# A minibinder against the transposase ORF A protein

The binder covered a largely nonpolar patch of the transposase ORF A protein from Lactobacillaceae, made of the edge and face of a β-sheet and the nearby helices and loops. One strand of the 80-residue binder paired with the sheet's edge, while its helix lay across the face.

Target: MPKLLNFTELDKVYLVCGKTDLRKGIDGLATIIQDQFDLNPFSPALFLFCGTRKDRFKAIYWEGDGFVLLYKRYESGHLQCKH

Starting binder: MMKIEVRTKNGESYTLPILPKKKNYSEDEMIRIFLEYLDIILMYSRFMFGPRIKLEDLTFRLIFGDIVIDLNAEDIKALQ

In silico complex, binder last:
């Protein structure tokens, strides 16, 4: 059975530069990885995407038998670490 | 490939390779990219290390080949 994801044990966390349409789901984001960067979305790596908004990110990770989609939205009025 | 290493004062860290890959980076370009994406790097650092993580709790190492640039919170504030 797959374990809960421990992000400190990930092999790689890629930052995908550029603004990504965060309305995309798993298939759309995996297509970006394969088509735009010629990388294997089924590798043991997390791919971190950002859009135009600075209060959220999406990431996808292949867990061996499925993708996990991480969608984090910060709900405070202040998004930035400069507080 | 350019990478950003993010480290806490307790020695926890992660390394963030940058896509798309580029053949070469200047030091100015590496710093510009880092500053452009600093907000998401901080968001992800809070996800990794806890919601109270602040810029001053982190140090950063920008790496491309033999080029290594170390930045702390004071360095970043001076660059902005």
């Amino acid at each position: 059975m797959p374990k809960l994801l421990n992000f400190t044990e990930l092999d790689k966390v890629y930052l995908v530069c550029g603004k990504t349409d965060l309305r995309k789901g798993i298939d759309g984001l995996a297509t970006i990885i394969q088509d735009q960067f010629d990388l294997n979305p089924f590798s043991p790596a997390l791919f971190l995407f950002c859009g135009t908004r600075k209060d959220r990110f999406k990431a996808i990770y292949w867990e061996g038998d499925g993708f996990v989609l991480l969608y984090k939205r910060y709900e405070s009025g202040h998004l930035q670490c400069k507080h | 490939m350019m990478k950003i290493e993010v480290r806490t004062k307790n020695g926890e860290s992660y390394t963030l390779p940058i896509l798309p890959k580029k053949k070469n980076y200047s030091e100015d370009e590496m710093i510009r990219i880092f500053l452009e994406y600093l907000d998401i790097i901080l968001m992800y650092s809070r996800f990794m290390f806890g919601p109270r993580i602040k810029l001053e709790d982190l140090t950063f190492r920008l790496i491309f080949g033999d080029i290594v640039i170390d930045l702390n919170a004071e360095d970043i504030k001076a660059l902005q």

All structures and binding effects here came from computation, with nothing measured in an assay. Each trial made one substitution in the binder and was compared with the baseline, the best design up to that point.

## The helix's far end and the strand's leucine

Trial 1 made R46->M in the helix, where the arginine only grazed target L79. Predicted affinity decreased sharply, and no reliable bound arrangement emerged. So light a contact did not explain the loss.

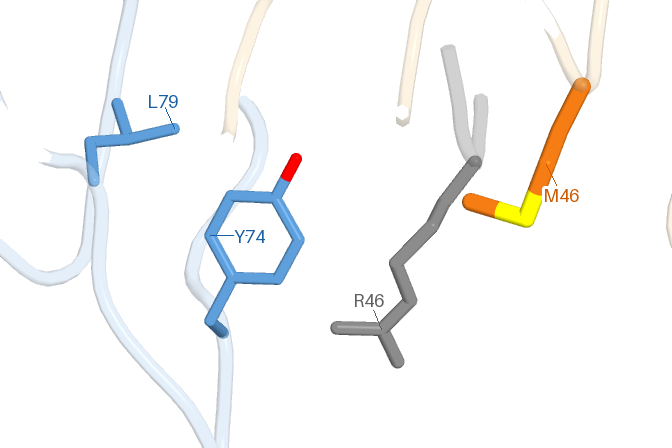
R46->M near target Y74 and L79, with the old side chain in gray, the new one in orange and target residues in blue. The close-ups each come from a single predicted structure, whose polar contacts are dashed; the description keeps to bonds found in a majority of the models.

Trial 2 tested L19->M in the strand. The leucine nestled among target Y14, V16, F37, L39 and F47, and its backbone hydrogen-bonded to target L15 and C17. There was a large decrease in predicted affinity, and the binder's placement became uncertain. Methionine is also nonpolar, so the pocket may have favored leucine's branched shape.

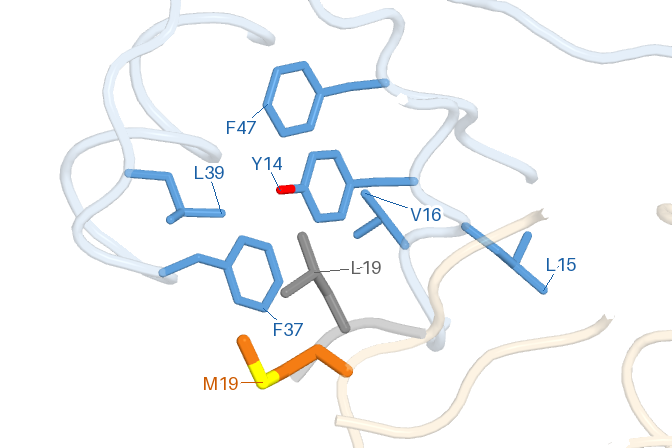
L19->M, overlaid on the earlier pose, with target Y14, V16, F37, L39 and F47.

In trial 3, M48->K replaced a helix residue resting against target F7 and T8. Predicted affinity decreased steeply, leaving no trustworthy model of the complex. A charged group was probably a poor partner for the phenyl ring.

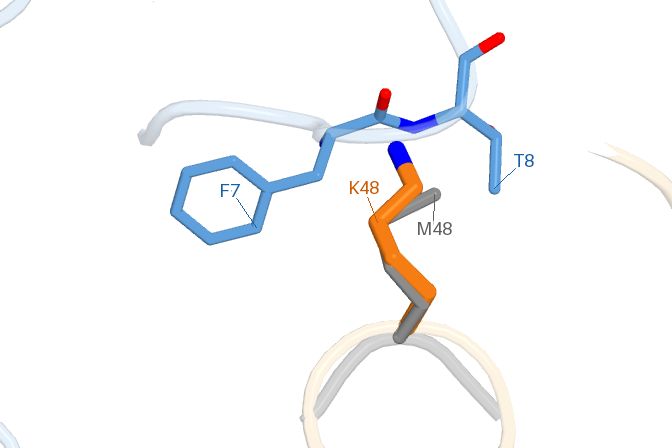
M48->K, overlaid on the earlier pose, beside target F7 and T8.

Trial 4, Y44->F, removed the hydroxyl from a helix residue touching target V13 and L48. Predicted affinity increased, and this design became the baseline. The ring kept both neighbors and added target L46 and F57, probably settling more easily without a polar group to bury. Elsewhere, binder Y14 and T15 engaged target V13, while binder I40 left target L15.

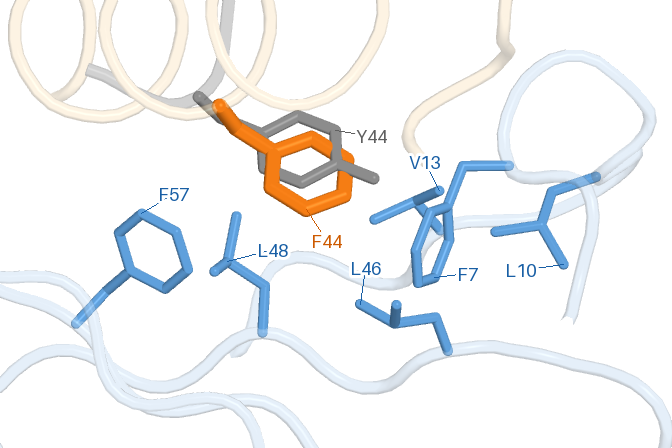
Y44->F among target V13, L46, L48 and F57.

Trial 5 made M48->Q, where the methionine now leaned on target F7 alone. The result was a large decrease in predicted affinity, with no dependable docking geometry. Glutamine is neutral and similar in length to methionine, so polarity, rather than charge alone, seemed to be the problem here.

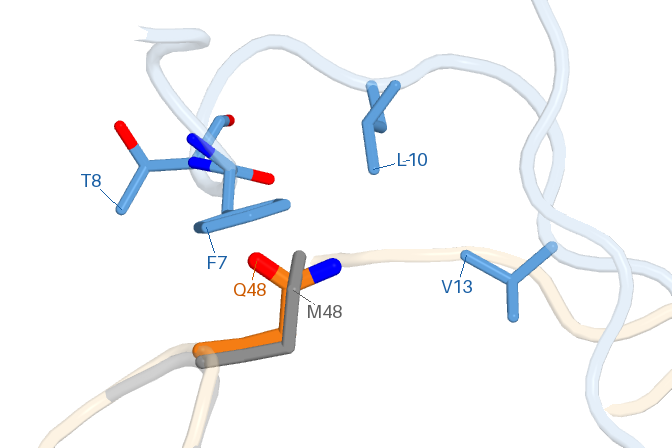
M48->Q, overlaid on the earlier pose, near target F7 and T8.

## The paired strand and the rim

Trial 6 introduced P17->R. The proline lay against target Y14 and made a backbone hydrogen bond with target L15. Predicted affinity increased greatly, and the substitution joined Y44->F in the baseline. Arginine kept those interactions, touched target K12 and formed a backbone hydrogen bond with target V13, which binder Y14 and T15 no longer engaged. Proline has no backbone NH, so supplying one probably improved the strand pairing.

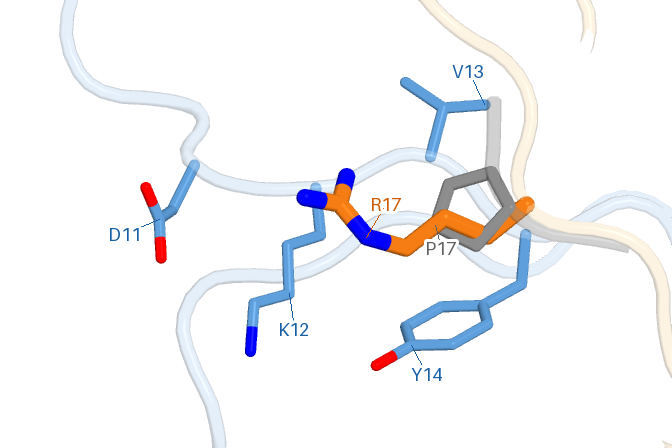
P17->R alongside target K12, V13 and Y14.

In trial 7, D39->S changed a helix residue that just brushed target K54. Predicted affinity held steady, and the baseline stayed. Serine brushed the same lysine, suggesting that the negative charge had contributed little.

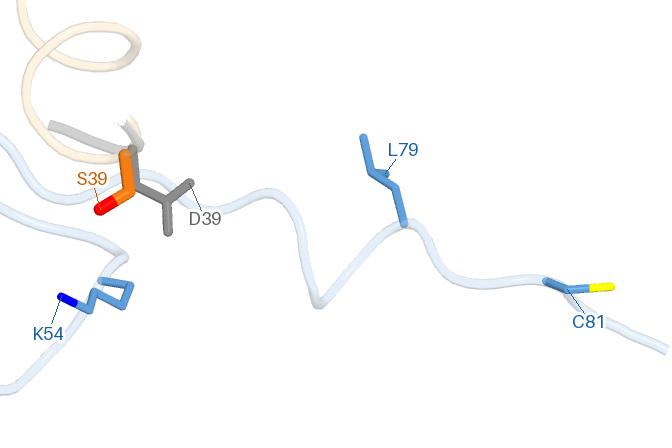
D39->S near target K54.

Trial 8, Q80->N, shortened the binder's C-terminal residue, which had no lasting contact with the target. Predicted affinity was essentially unchanged, and the glutamine was kept. Asparagine also stayed clear of the interface.

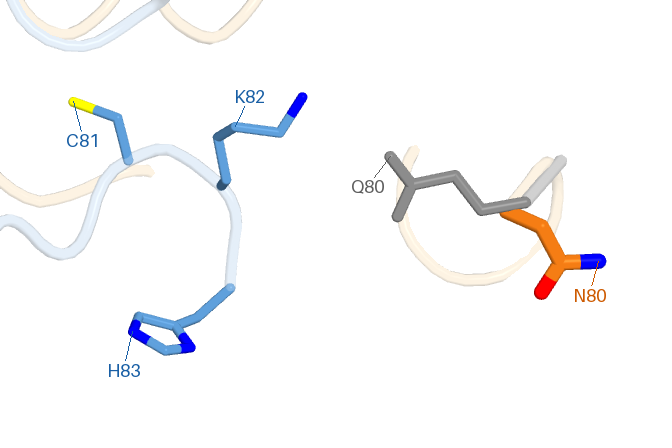
Q80->N with target C81, K82 and H83.

Trial 9 placed L19->E in the pocket lined by target Y14, V16, F37, L39 and F47. Predicted affinity decreased heavily. Glutamate touched only target F37, the backbone bonds to target L15 and C17 disappeared, and binder P20 lost its contact with target F37. The cost of burying a carboxylate probably pulled this stretch of strand away.

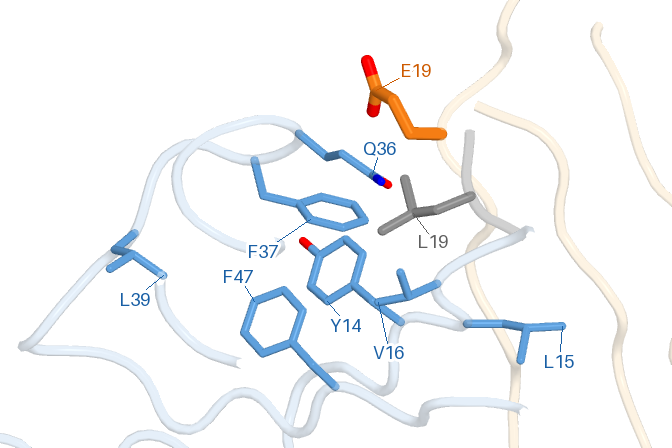
L19->E with target Y14, L15, V16, F37, L39 and F47.

Trial 10 made R17->V, where arginine touched target K12 and Y14 and paired with the backbone of target V13 and L15. Predicted affinity stayed about level, so arginine remained. Valine lost target K12 but preserved the rest, although binder M1 left target Y14 and binder L19 left target F47. That such different side chains fared alike suggested the earlier gain came mainly from removing proline.

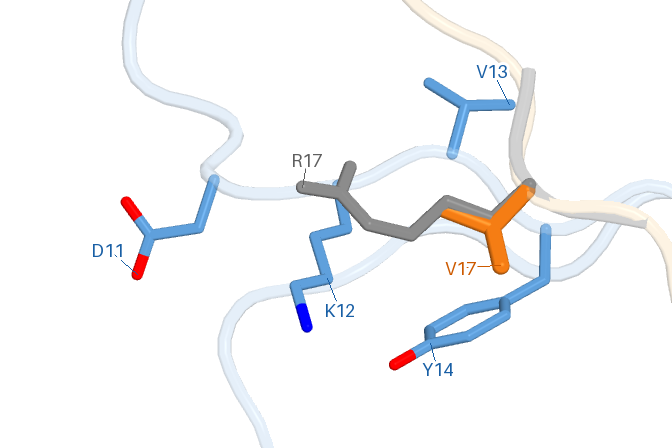
R17->V alongside target K12, V13 and Y14.

In trial 11, I33->V trimmed a helix residue that skimmed target C17. No appreciable change in predicted affinity followed, and the baseline stood. Valine made the same faint contact, so the extra carbon apparently mattered little.

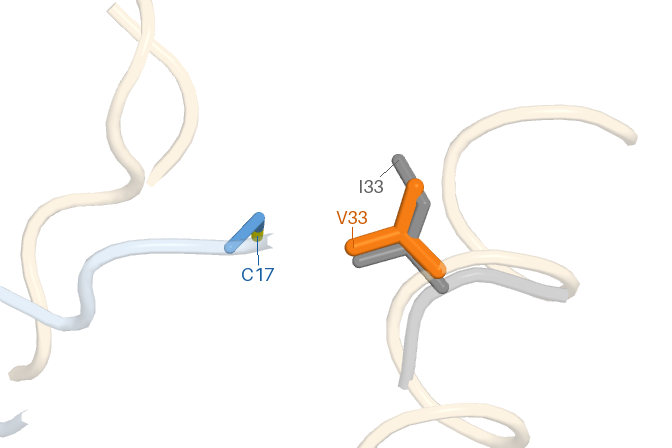
I33->V near target C17.

Trial 12 repeated L19->M, now with F44 and R17 in the binder and the leucine still in its nonpolar pocket. Predicted affinity decreased, less severely than in trial 2. Methionine retained the backbone bonds and target Y14, F37 and L39, but missed target V16 and F47. Its unbranched chain seemed to fill the pocket less completely.

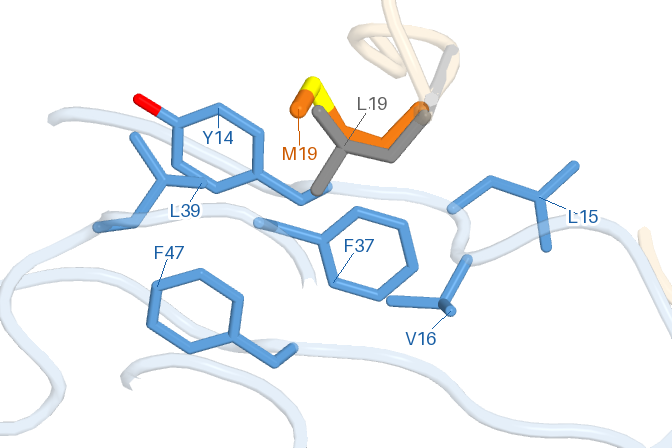
L19->M among target Y14, V16, F37, L39 and F47.

## The middle of the helix and the adjacent strand

Trial 13 tested I40->V, at a helix position contacting target L15, L48, C50 and F57. Predicted affinity barely moved, and isoleucine was retained. Valine reached only target L48 and C50, so the other contacts appeared dispensable.

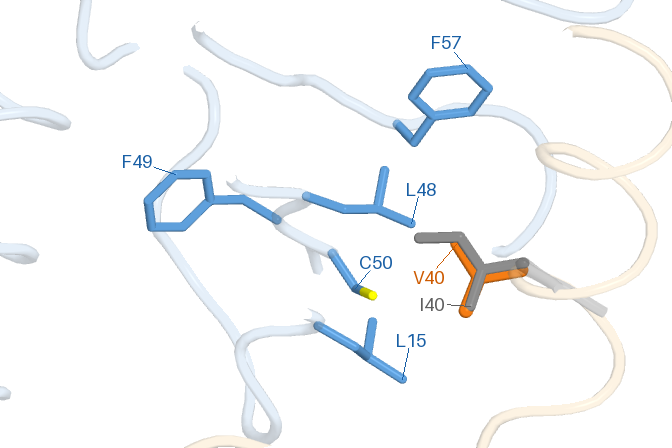
I40->V with target L15, L48, C50 and F57.

Trial 14, L16->W, enlarged a strand residue lying against target V13 and L15. Predicted affinity was much the same, and the substitution was not carried forward. Tryptophan added target Y14 and L48, and binder Y37 reached target K54, while binder M1 lost target Y14. The site evidently had room for the ring, but the wider contact brought no modelled benefit.

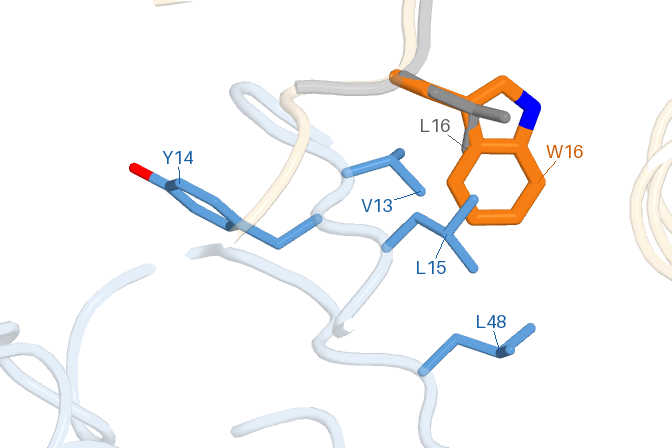
L16->W with target V13, Y14, L15 and L48.

In trial 15, L42->N altered a helix residue with no persistent target partner. This left predicted affinity, and the baseline, where they were. Asparagine found no partner either, which probably explained the tolerance.

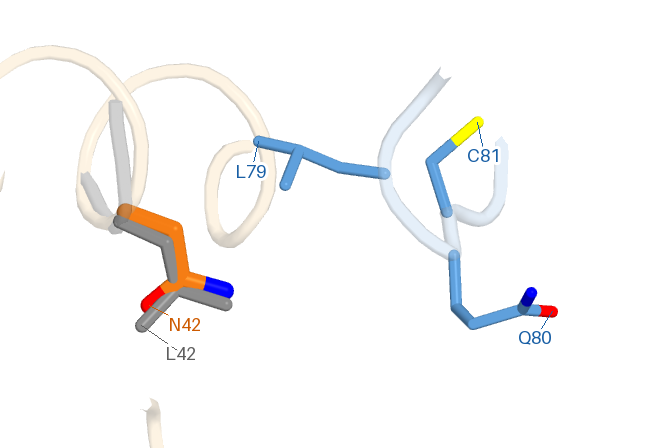
L42->N with target L79, Q80 and C81.

Trial 16 made I40->T, again at the position facing target L15, L48, C50 and F57. Predicted affinity showed no real shift, so isoleucine stayed. Threonine, like valine, touched target L48 and C50, suggesting that a small β-branched side chain sufficed even with a hydroxyl.

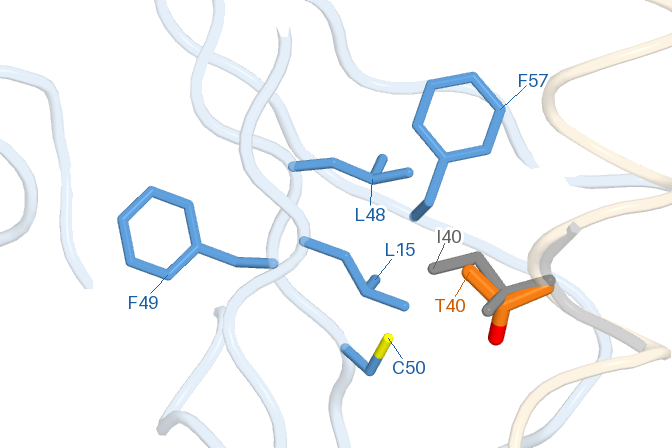
I40->T with target L15, L48, C50 and F57.

Trial 17 introduced M43->N in the helix, where methionine lay against target D55, R56, F57 and Y74. Predicted affinity increased, and the substitution was adopted. Asparagine kept only target F57 of these, but touched target K72 and hydrogen-bonded to it through both side chain and backbone. At this more polar border of the patch, directed bonds probably outweighed methionine's broader contact.

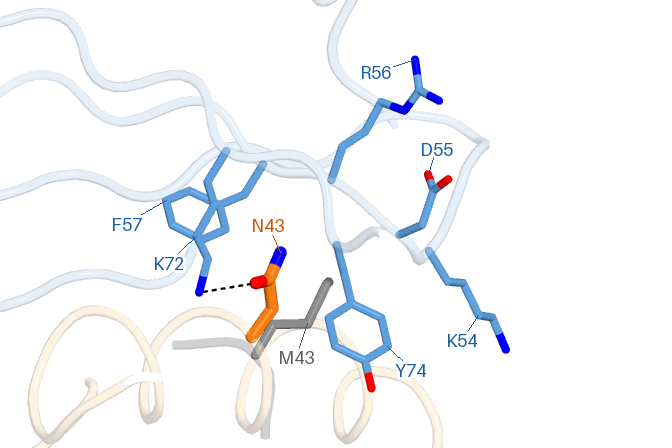
M43->N with target D55, R56, F57, K72 and Y74.

## The interface as a whole

The best design carried P17->R/M43->N/Y44->F. Its predicted affinity was far higher than that of the starting binder, and its interface was modelled with confidence.

Final binder: MMKIEVRTKNGESYTLRILPKKKNYSEDEMIRIFLEYLDIILNFSRFMFGPRIKLEDLTFRLIFGDIVIDLNAEDIKALQ

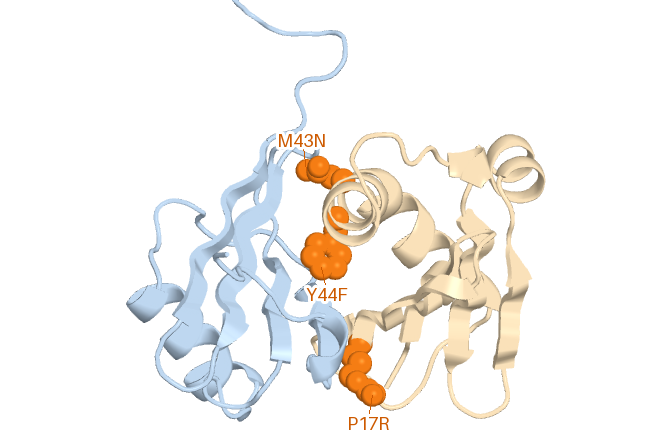
The final complex, with the target in pale blue, the binder in pale orange and the side chains that differ from the start as orange spheres.

Along the sheet's edge, the predictions favored an unbroken backbone pairing with target V13, L15 and C17. Binder position 17 did better with a backbone NH, from either arginine or valine, and position 19 preferred leucine for the pocket around target V16, F37 and F47.

On the sheet's face, they favored phenylalanine at binder position 44 against target V13, L46, L48 and F57, nonpolar methionine at 48 against target F7, and asparagine at 43 to hydrogen-bond with target K72. Binder R46, which ended up against target Y74, was worth keeping, though the reason was unclear. Binder Y37 and F47 also made substantial contacts but were never varied, while positions 16, 33, 39, 40, 42 and 80 tolerated the substitutions tried.

By these predictions, a binder for this surface should avoid proline at 17, methionine or a negative charge at 19, a ring hydroxyl at 44, methionine at 46, and polar or charged side chains at 48.